Target, the McjB C-terminal domain-containing protein from Streptomyces (McjB is the microcin J25-processing protein): MTENGRPGPPHRALALLCAVAARPLARAGPYRIRRVLELLRRGARPATAEQVAAARHAVVTASARCAAARSCLPRSLATALLCRARGVWPTWCTGVRTEPFGAHAWVAVDGAPIGEPPHDTGYTPVITVPPLPRGP

Starting design, a 90-residue minibinder: SPPVTTEKILNADEFEDVIKELEASDDIVGVFIKPDDNTILAIVLFKNGDRIIATLEDPGVSDEEYDKLFNRLLRIAFRVPFGDKPDDDQ

The predicted pose of the binder on its target:
């Protein structure tokens, strides 16, 4: 209830900005994506599943492009960017599979994907950018 | 004609040669990568249905060279469009 308990900036506008920023980032290639995300996660607290789900929901409702199945890479990046704007960080993931061949990008908390089908991934993660450990 | 699968177990230099050929190819439609300790399994699917299964297996590979090879494979994988699966969450 922390940030949602205040009349304040439009949540839709921030989600849209994150969706827009995610588009060029998604085109930058995996090395730059990883480096940017590793830089951005610094200083953020680990996100809860509820915070990540809320950010993902905001992104997909603000941008029809991010809602589409073929847009999983910019959607996952926009979700991570919005989480960061809210002071938290999810585990950002991308993975691949062979049956059928495909690549996917998603966000997770403690190894549990958020907003993904519950039983069918088959994807082997190849990049993960988790939250940094906090001190005790 | 039926699709062909080519399997190779490669040291780091040979694996890099395969990566160079893949970087130059326009015909890749799927990439699977599984890193594990000092190995990398790469499975590449081409438009015509052919597959290459290339395994890096080089106990002497440095961490730096391993990471470079892995990152080059990731860049190839990112050339393939993401998210072809229908959005069906119930």
């Amino acid at each position: 209830m922390t940030e949602n308990g205040r009349p304040g900036p439009p949540h839709r506008a921030l989600a849209l900005l994150c969706a827009v920023a995610a588009r060029p980032l998604a085109r930058a290639g995996p090395y730059r994506i990883r480096r940017v995300l590793e830089l951005l996660r610094r200083g953020a607290r680990p996100a809860t599943a509820e915070q990540v789900a809320a950010a993902r929901h905001a992104v997909v409702t603000a941008s029809a492009r991010c809602a589409a199945a073929r847009s999983c890479l910019p959607r996952s990046l926009a979700t991570a960017l919005l989480c960061r704007a809210r002071g938290v960080w999810p585990t950002w993931c991308t993975g691949v599979r062979t049956e059928p061949f495909g690549a996917h990008a998603w966000v997770a908390v403690d190894g549990a994907p958020i907003g993904e089908p519950p039983h069918d991934t088959g994807y082997t993660p190849v990049i993960t950018v988790p939250p940094l450990p906090r001190g005790p | 004609s039926p699709p062909v699968t080519t399997e190779k177990i490669l040291n780091a230099d040979e694996f890099e040669d395969v990566i160079k050929e893949l970087e130059a190819s326009d015909d890749i439609v799927g990439v699977f990568i599984k890193p594990d300790d000092n190995t990398i399994l790469a499975i590449v699917l081409f438009k015509n249905g052919d597959r290459i299964i290339a395994t890096l297996e080089d106990p002497g590979v440095s961490d730096e060279e391993y990471d470079k090879l892995f990152n080059r494979l990731l860049r190839i994988a990112f050339r393939v469009p993401f998210g072809d699966k229908p959005d069906d969450d119930q």

The site combines target helices (P30, I33, R34, C72, L73), strands (T94, V96, R97, A103 to A105, V126, I127) and a loop (T98, F101). The binder's second helix lays L74, F78 and F82 across this largely nonpolar surface, while its strands contribute F32, I43 and L45. All structures and outcomes here are computed, with effects on binding assessed from models of the complex rather than measured. Each candidate is compared with the parent sequence, the best design up to that point.

## Candidate 1: F78->Y

Binder F78, in the second helix, rests against target P30, I33, L73, T94 and I127. Tyrosine here is predicted to be very harmful. No reliable complex emerges, possibly because the added hydroxyl is costly to bury among mostly nonpolar side chains.

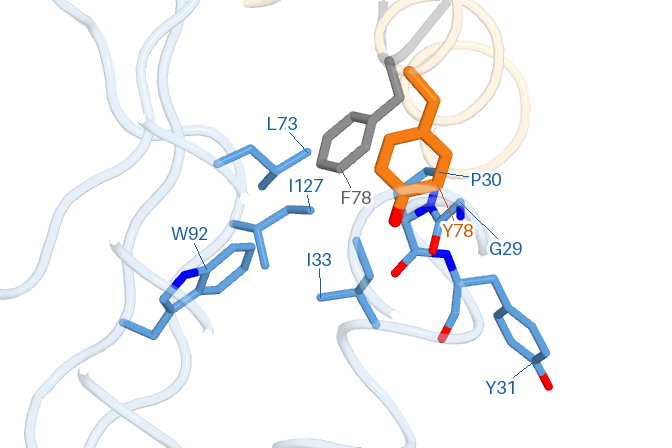
F78->Y is laid onto the parent's pose near target P30, I33, L73 and I127, with the old side chain gray, the new one orange and target residues blue. Here and below, any dashes link polar atoms that lie close in one sampled model; the discussion ignores those that don't recur across predictions.

## Candidate 2: F32->Y

On the binder's second strand, F32 touches target V96, R97 and T98. The change is predicted to be harmful. The binder's placement becomes uncertain, leaving no contacts to explain the loss.

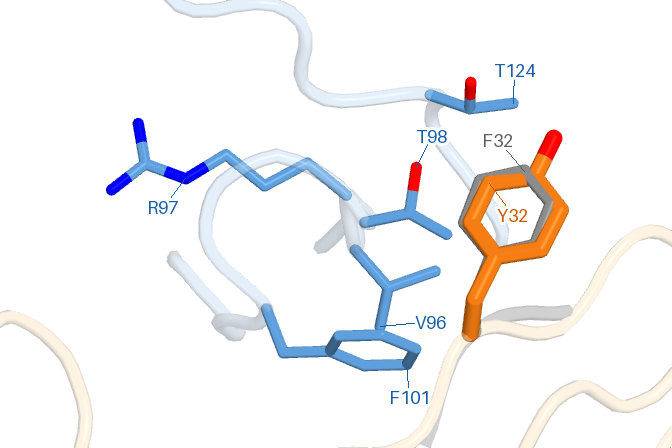
F32->Y is shown beside target V96, R97, T98 and T124.

## Candidate 3: D84->E

Binder loop residue D84 only grazes target R70. Lengthening it to glutamate is modelled as harmful. The model gives no dependable arrangement, but extending the same negative charge appears to offer nothing useful.

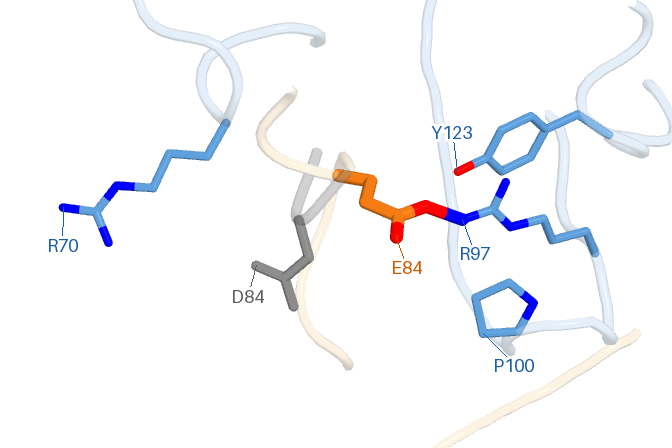
D84->E appears with target R70, R97, P100 and Y123.

## Candidate 4: F32->I/F70->W

Binder F32 lies along target V96 to T98, and F70, in the second helix, just reaches target V126. Together the changes are predicted to be very harmful. The binder finds no convincing position. Losing a flat ring at 32 or adding bulk at 70 could each be responsible.

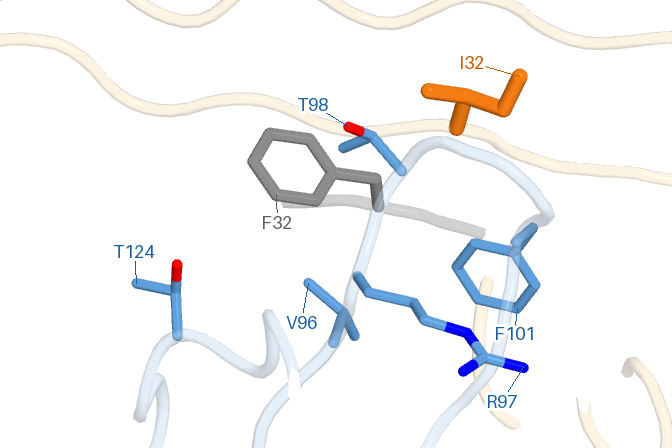
F32->I is drawn with target V96, R97, T98 and F101.

## Candidate 5: V31->Y

V31, on the binder's second strand, makes marginal contact with target V96 and F101. The prediction for tyrosine is strongly harmful. The complex is poorly defined, perhaps because a large ring cannot fit the space a valine occupies.

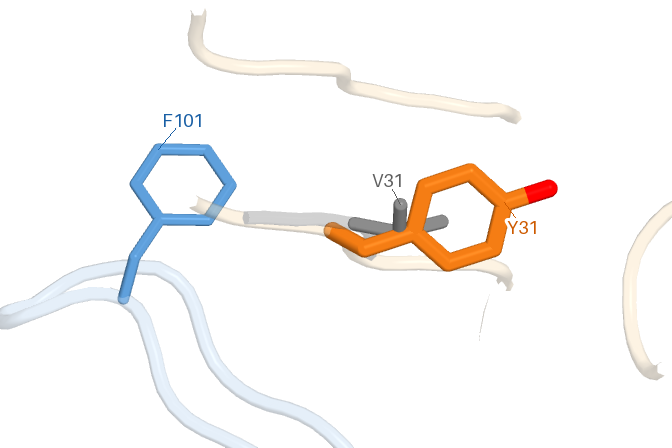
V31->Y is overlaid on the parent's pose next to target F101.

## Candidate 6: P81->D/D84->W

Binder P81, in the second helix, has no consistent target partner, and D84 brushes target R70. The pair is predicted to be helpful, and both changes enter the parent sequence.

The binder shifts, and its F82 loses contact with target A105. D81 now meets target G102 and A103, while W84 covers target R27 to P30 and hydrogen bonds to the R27 backbone. Removing proline may relax the helix, and tryptophan may add useful buried surface, but neither change is tested alone here.

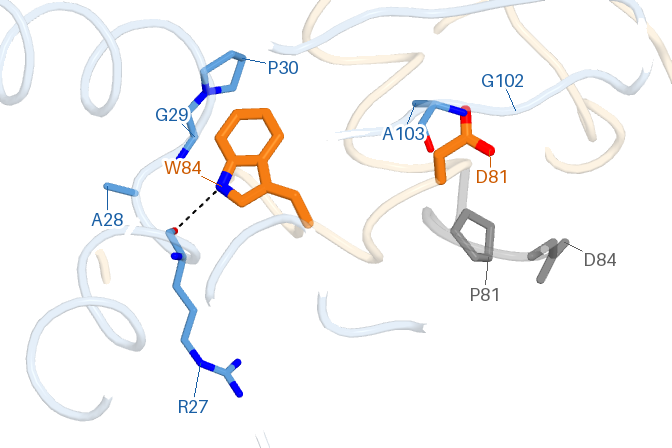
P81->D/D84->W is shown with the old binder laid onto the new pose, near target R27 to P30, G102 and A103.

## Candidate 7: L45->M/F82->V

L45, on the binder's third strand, contacts target F101, and binder F82 sits among target C72, L73, T94, A103 and H104. This combination is computed to be very harmful. No trustworthy placement results. Valine probably underfills the space around position 82 and suits a helix less well, although the methionine may also contribute.

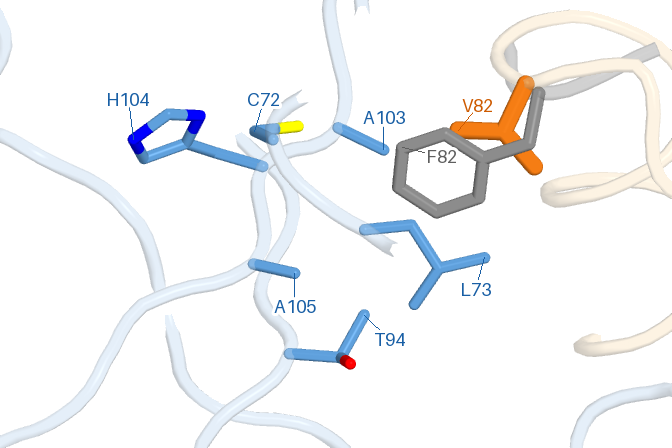
F82->V is superimposed on the parent's pose among target C72, L73, T94, A103 and H104.

## Candidate 8: F32->Y

In the current parent sequence, binder F32 touches target V96, R97, T98 and T124. Tyrosine is predicted to be helpful and is carried forward.

The ring keeps those neighbors and gains a hydrogen bond to target T124, which binder K34 now also touches. The same change is unfavorable in candidate 2, so the intervening shift in pose has plausibly brought a polar partner within reach of the hydroxyl.

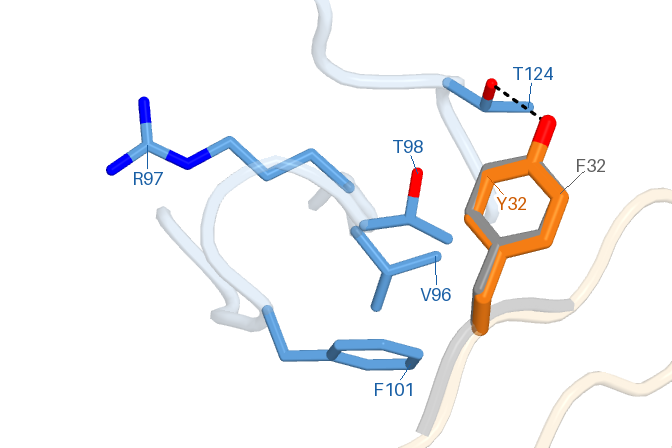
F32->Y is pictured with target V96, R97, T98 and T124.

## Candidate 9: I43->F

Binder I43, on the third strand, leans against target F101. Phenylalanine in its place is expected to be very harmful. The docking becomes unreliable, which suggests that a rigid ring fits poorly where the smaller, branched side chain meets the target loop.

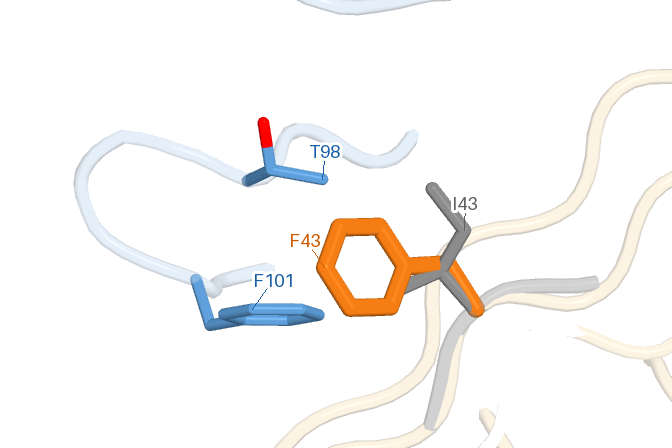
I43->F is shown beside target T98 and F101.

## Candidate 10: W84->L

Binder W84 spans target R27 to P30 and hydrogen bonds to the R27 backbone. Leucine is predicted to be harmless, with no clear gain, so the parent sequence stays.

L84 touches only target R27, without the hydrogen bond, and binder K34 parts from target T124. The tryptophan's broader contacts therefore seem dispensable, which cautions against crediting them for candidate 6.

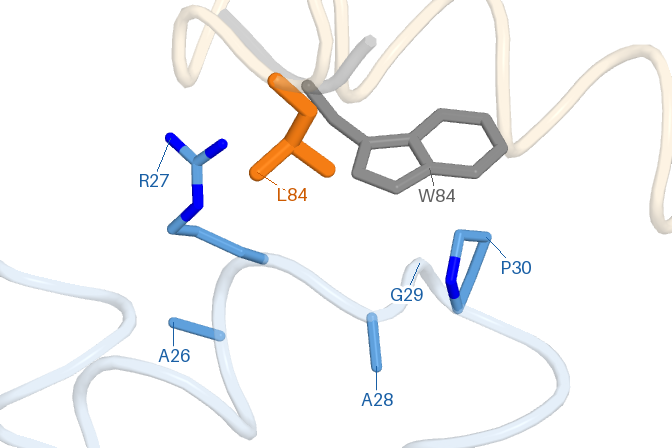
W84->L appears alongside target A26 to P30.

## Candidate 11: F82->M

Binder F82 nestles against target L73, T94, A103 and H104. Methionine is modelled as very harmful. With no well-defined complex, the likely reading is that hydrophobicity alone is insufficient and that this spot favors a broad, rigid ring.

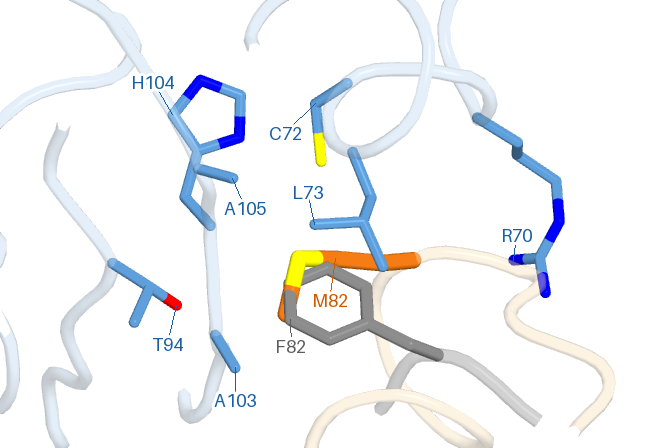
F82->M is drawn among target L73, T94, A103 and H104.

## Candidate 12: L74->V/R75->W

In the binder's second helix, L74 contacts target P30, V126 and I127, and R75 also touches P30. The two changes are predicted to be highly harmful. The binding geometry is left uncertain. Valine may be too short or tryptophan too bulky, and their effects cannot be separated.

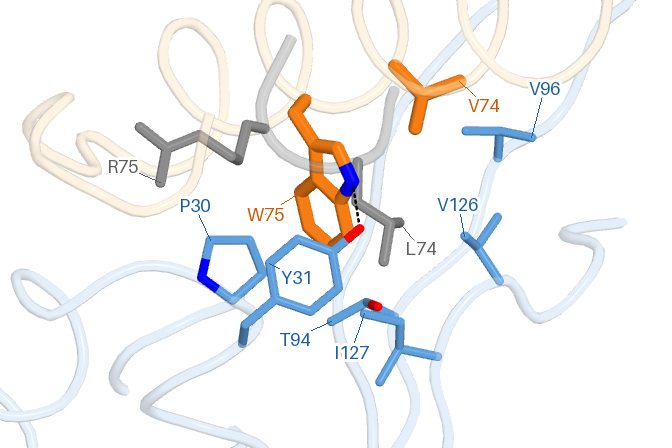
L74->V/R75->W is shown with target P30, Y31, V126 and I127.

## Candidate 13: A77->V

Binder A77 lies in the second helix and makes no lasting contact with the target. Valine is predicted to be very helpful and joins the parent sequence.

V77 reaches target V96, while binder W84 stops packing against target R27 but keeps its hydrogen bond. The two added methyl groups probably fill a gap beside the existing hydrophobic contacts, outweighing valine's weaker preference for helices.

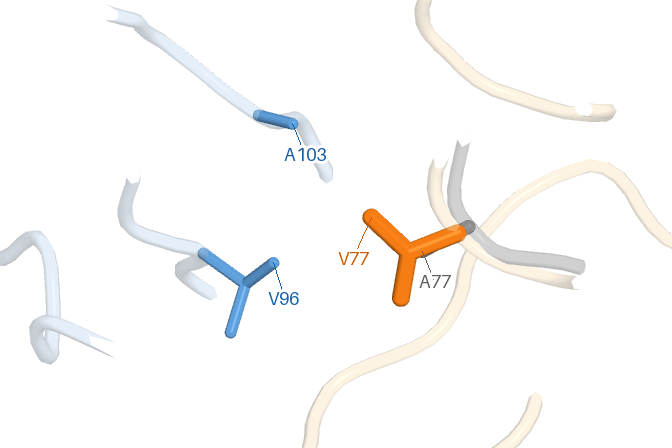
A77->V is pictured near target V96 and A103.

## Candidate 14: Y32->F/W84->Y

Binder Y32 lies against target V96 to T98 and hydrogen bonds to T124, while binder W84 covers target A28 to P30 and bonds to the R27 backbone. The pair is computed to be harmless, about level with the parent sequence, and is not adopted.

Both new rings keep the packing but lose the hydrogen bonds, and binder R75 gains contact with target P30. Neither bond seems essential in this background, although the changes could offset each other.

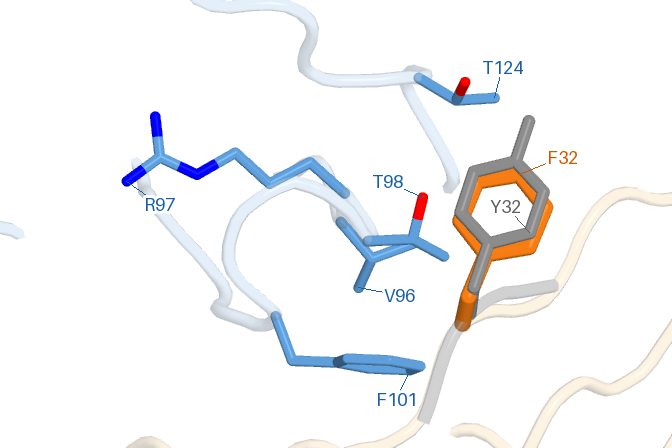
Y32->F is shown beside target V96, R97, T98 and T124.

## Candidate 15: E65->R

E65, in the binder's second helix, has no regular contact with the target. Reversing its charge is predicted to be harmless but brings no advantage, so the parent sequence stands. Arginine also finds no partner, consistent with a position outside the interface.

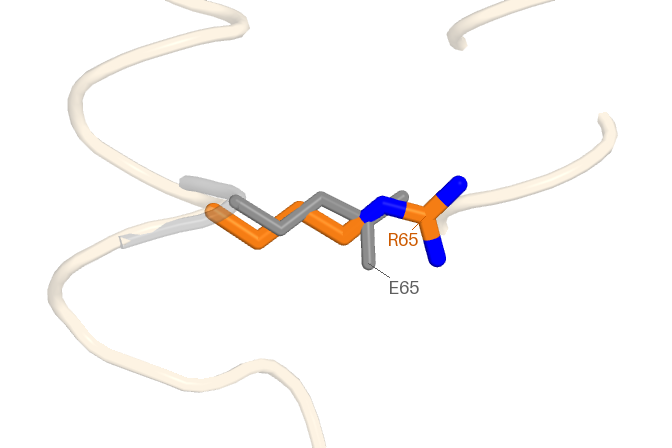
E65->R is shown with no target residue close enough to draw.

## Candidate 16: I43->S/D89->W

Binder I43 contacts target F101, and D89, in the binder's terminal loop, skims target R32. The predicted effect is harmful.

S43 loses its contact, W89 settles on target P30 and Y31, and the pose moves. Binder Y32 leaves target V96 to T98 and, with binder I33 and V77, meets target F101. The small polar serine may leave a gap that drives this rearrangement, or the tryptophan may pull the binder aside.

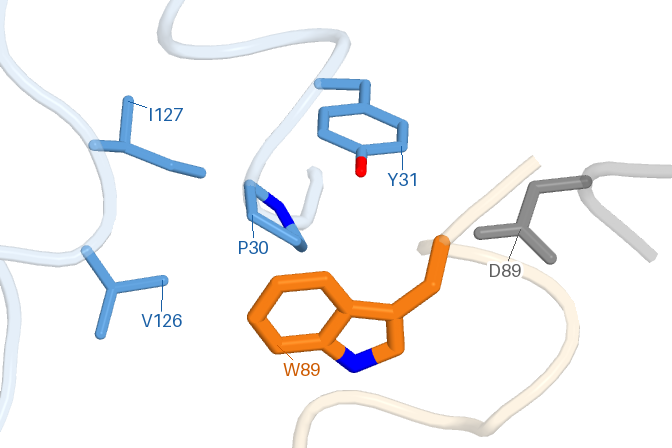
D89->W is shown with the old binder laid onto the new pose, near target P30, Y31, V126 and I127.

## Candidate 17: F78->M

Binder F78 bridges target P30, L73, T94 and I127. Methionine is predicted to be very harmful. M78 retains target P30 and L73 but loses T94 and I127, suggesting that the ring's breadth is needed to engage the target's helices and strands together.

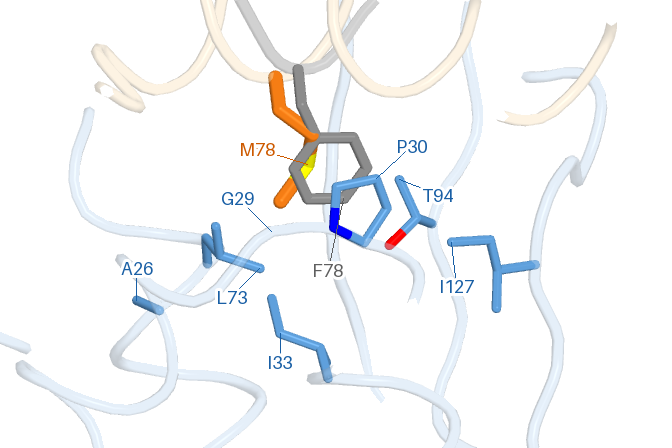
F78->M is drawn among target P30, L73, T94 and I127.

## Final design

Candidate 13 ranks best overall, carrying F32->Y/A77->V/P81->D/D84->W: SPPVTTEKILNADEFEDVIKELEASDDIVGVYIKPDDNTILAIVLFKNGDRIIATLEDPGVSDEEYDKLFNRLLRIVFRVDFGWKPDDDQ

Its predicted binding is far better than that of the starting design, and its interface is modelled with confidence.

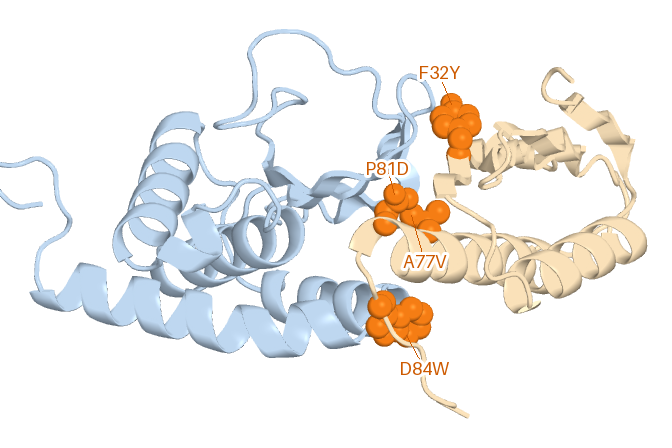
The whole final complex shows the target in pale blue and the binder in pale orange, with side chains that differ from the start as orange spheres.

The predictions favor a binder helix with a closely fitted hydrophobic face. Phenylalanines at 78 and 82 flank target L73 and T94, valine at 77 meets target V96, and leucine at 74 lies against target P30, V126 and I127. On the binder's strands, they favor an aromatic ring at 32 along target V96 to T98, with a hydroxyl whose value depends on context, and aliphatic residues at 43 and 45 against target F101. The leucines at 45 and 74 are tested only in paired changes.

At the rim, binder D81 meets target G102 and A103, and position 84 accepts tryptophan, leucine or, in a paired change, tyrosine. Binder N71 hydrogen bonds to target R34 and binder D87 forms a salt bridge with target R32, though neither is varied. The predictions argue against a hydroxyl at binder position 78, methionine at 78 or 82, glutamate at 84, and large rings at 31 or 43.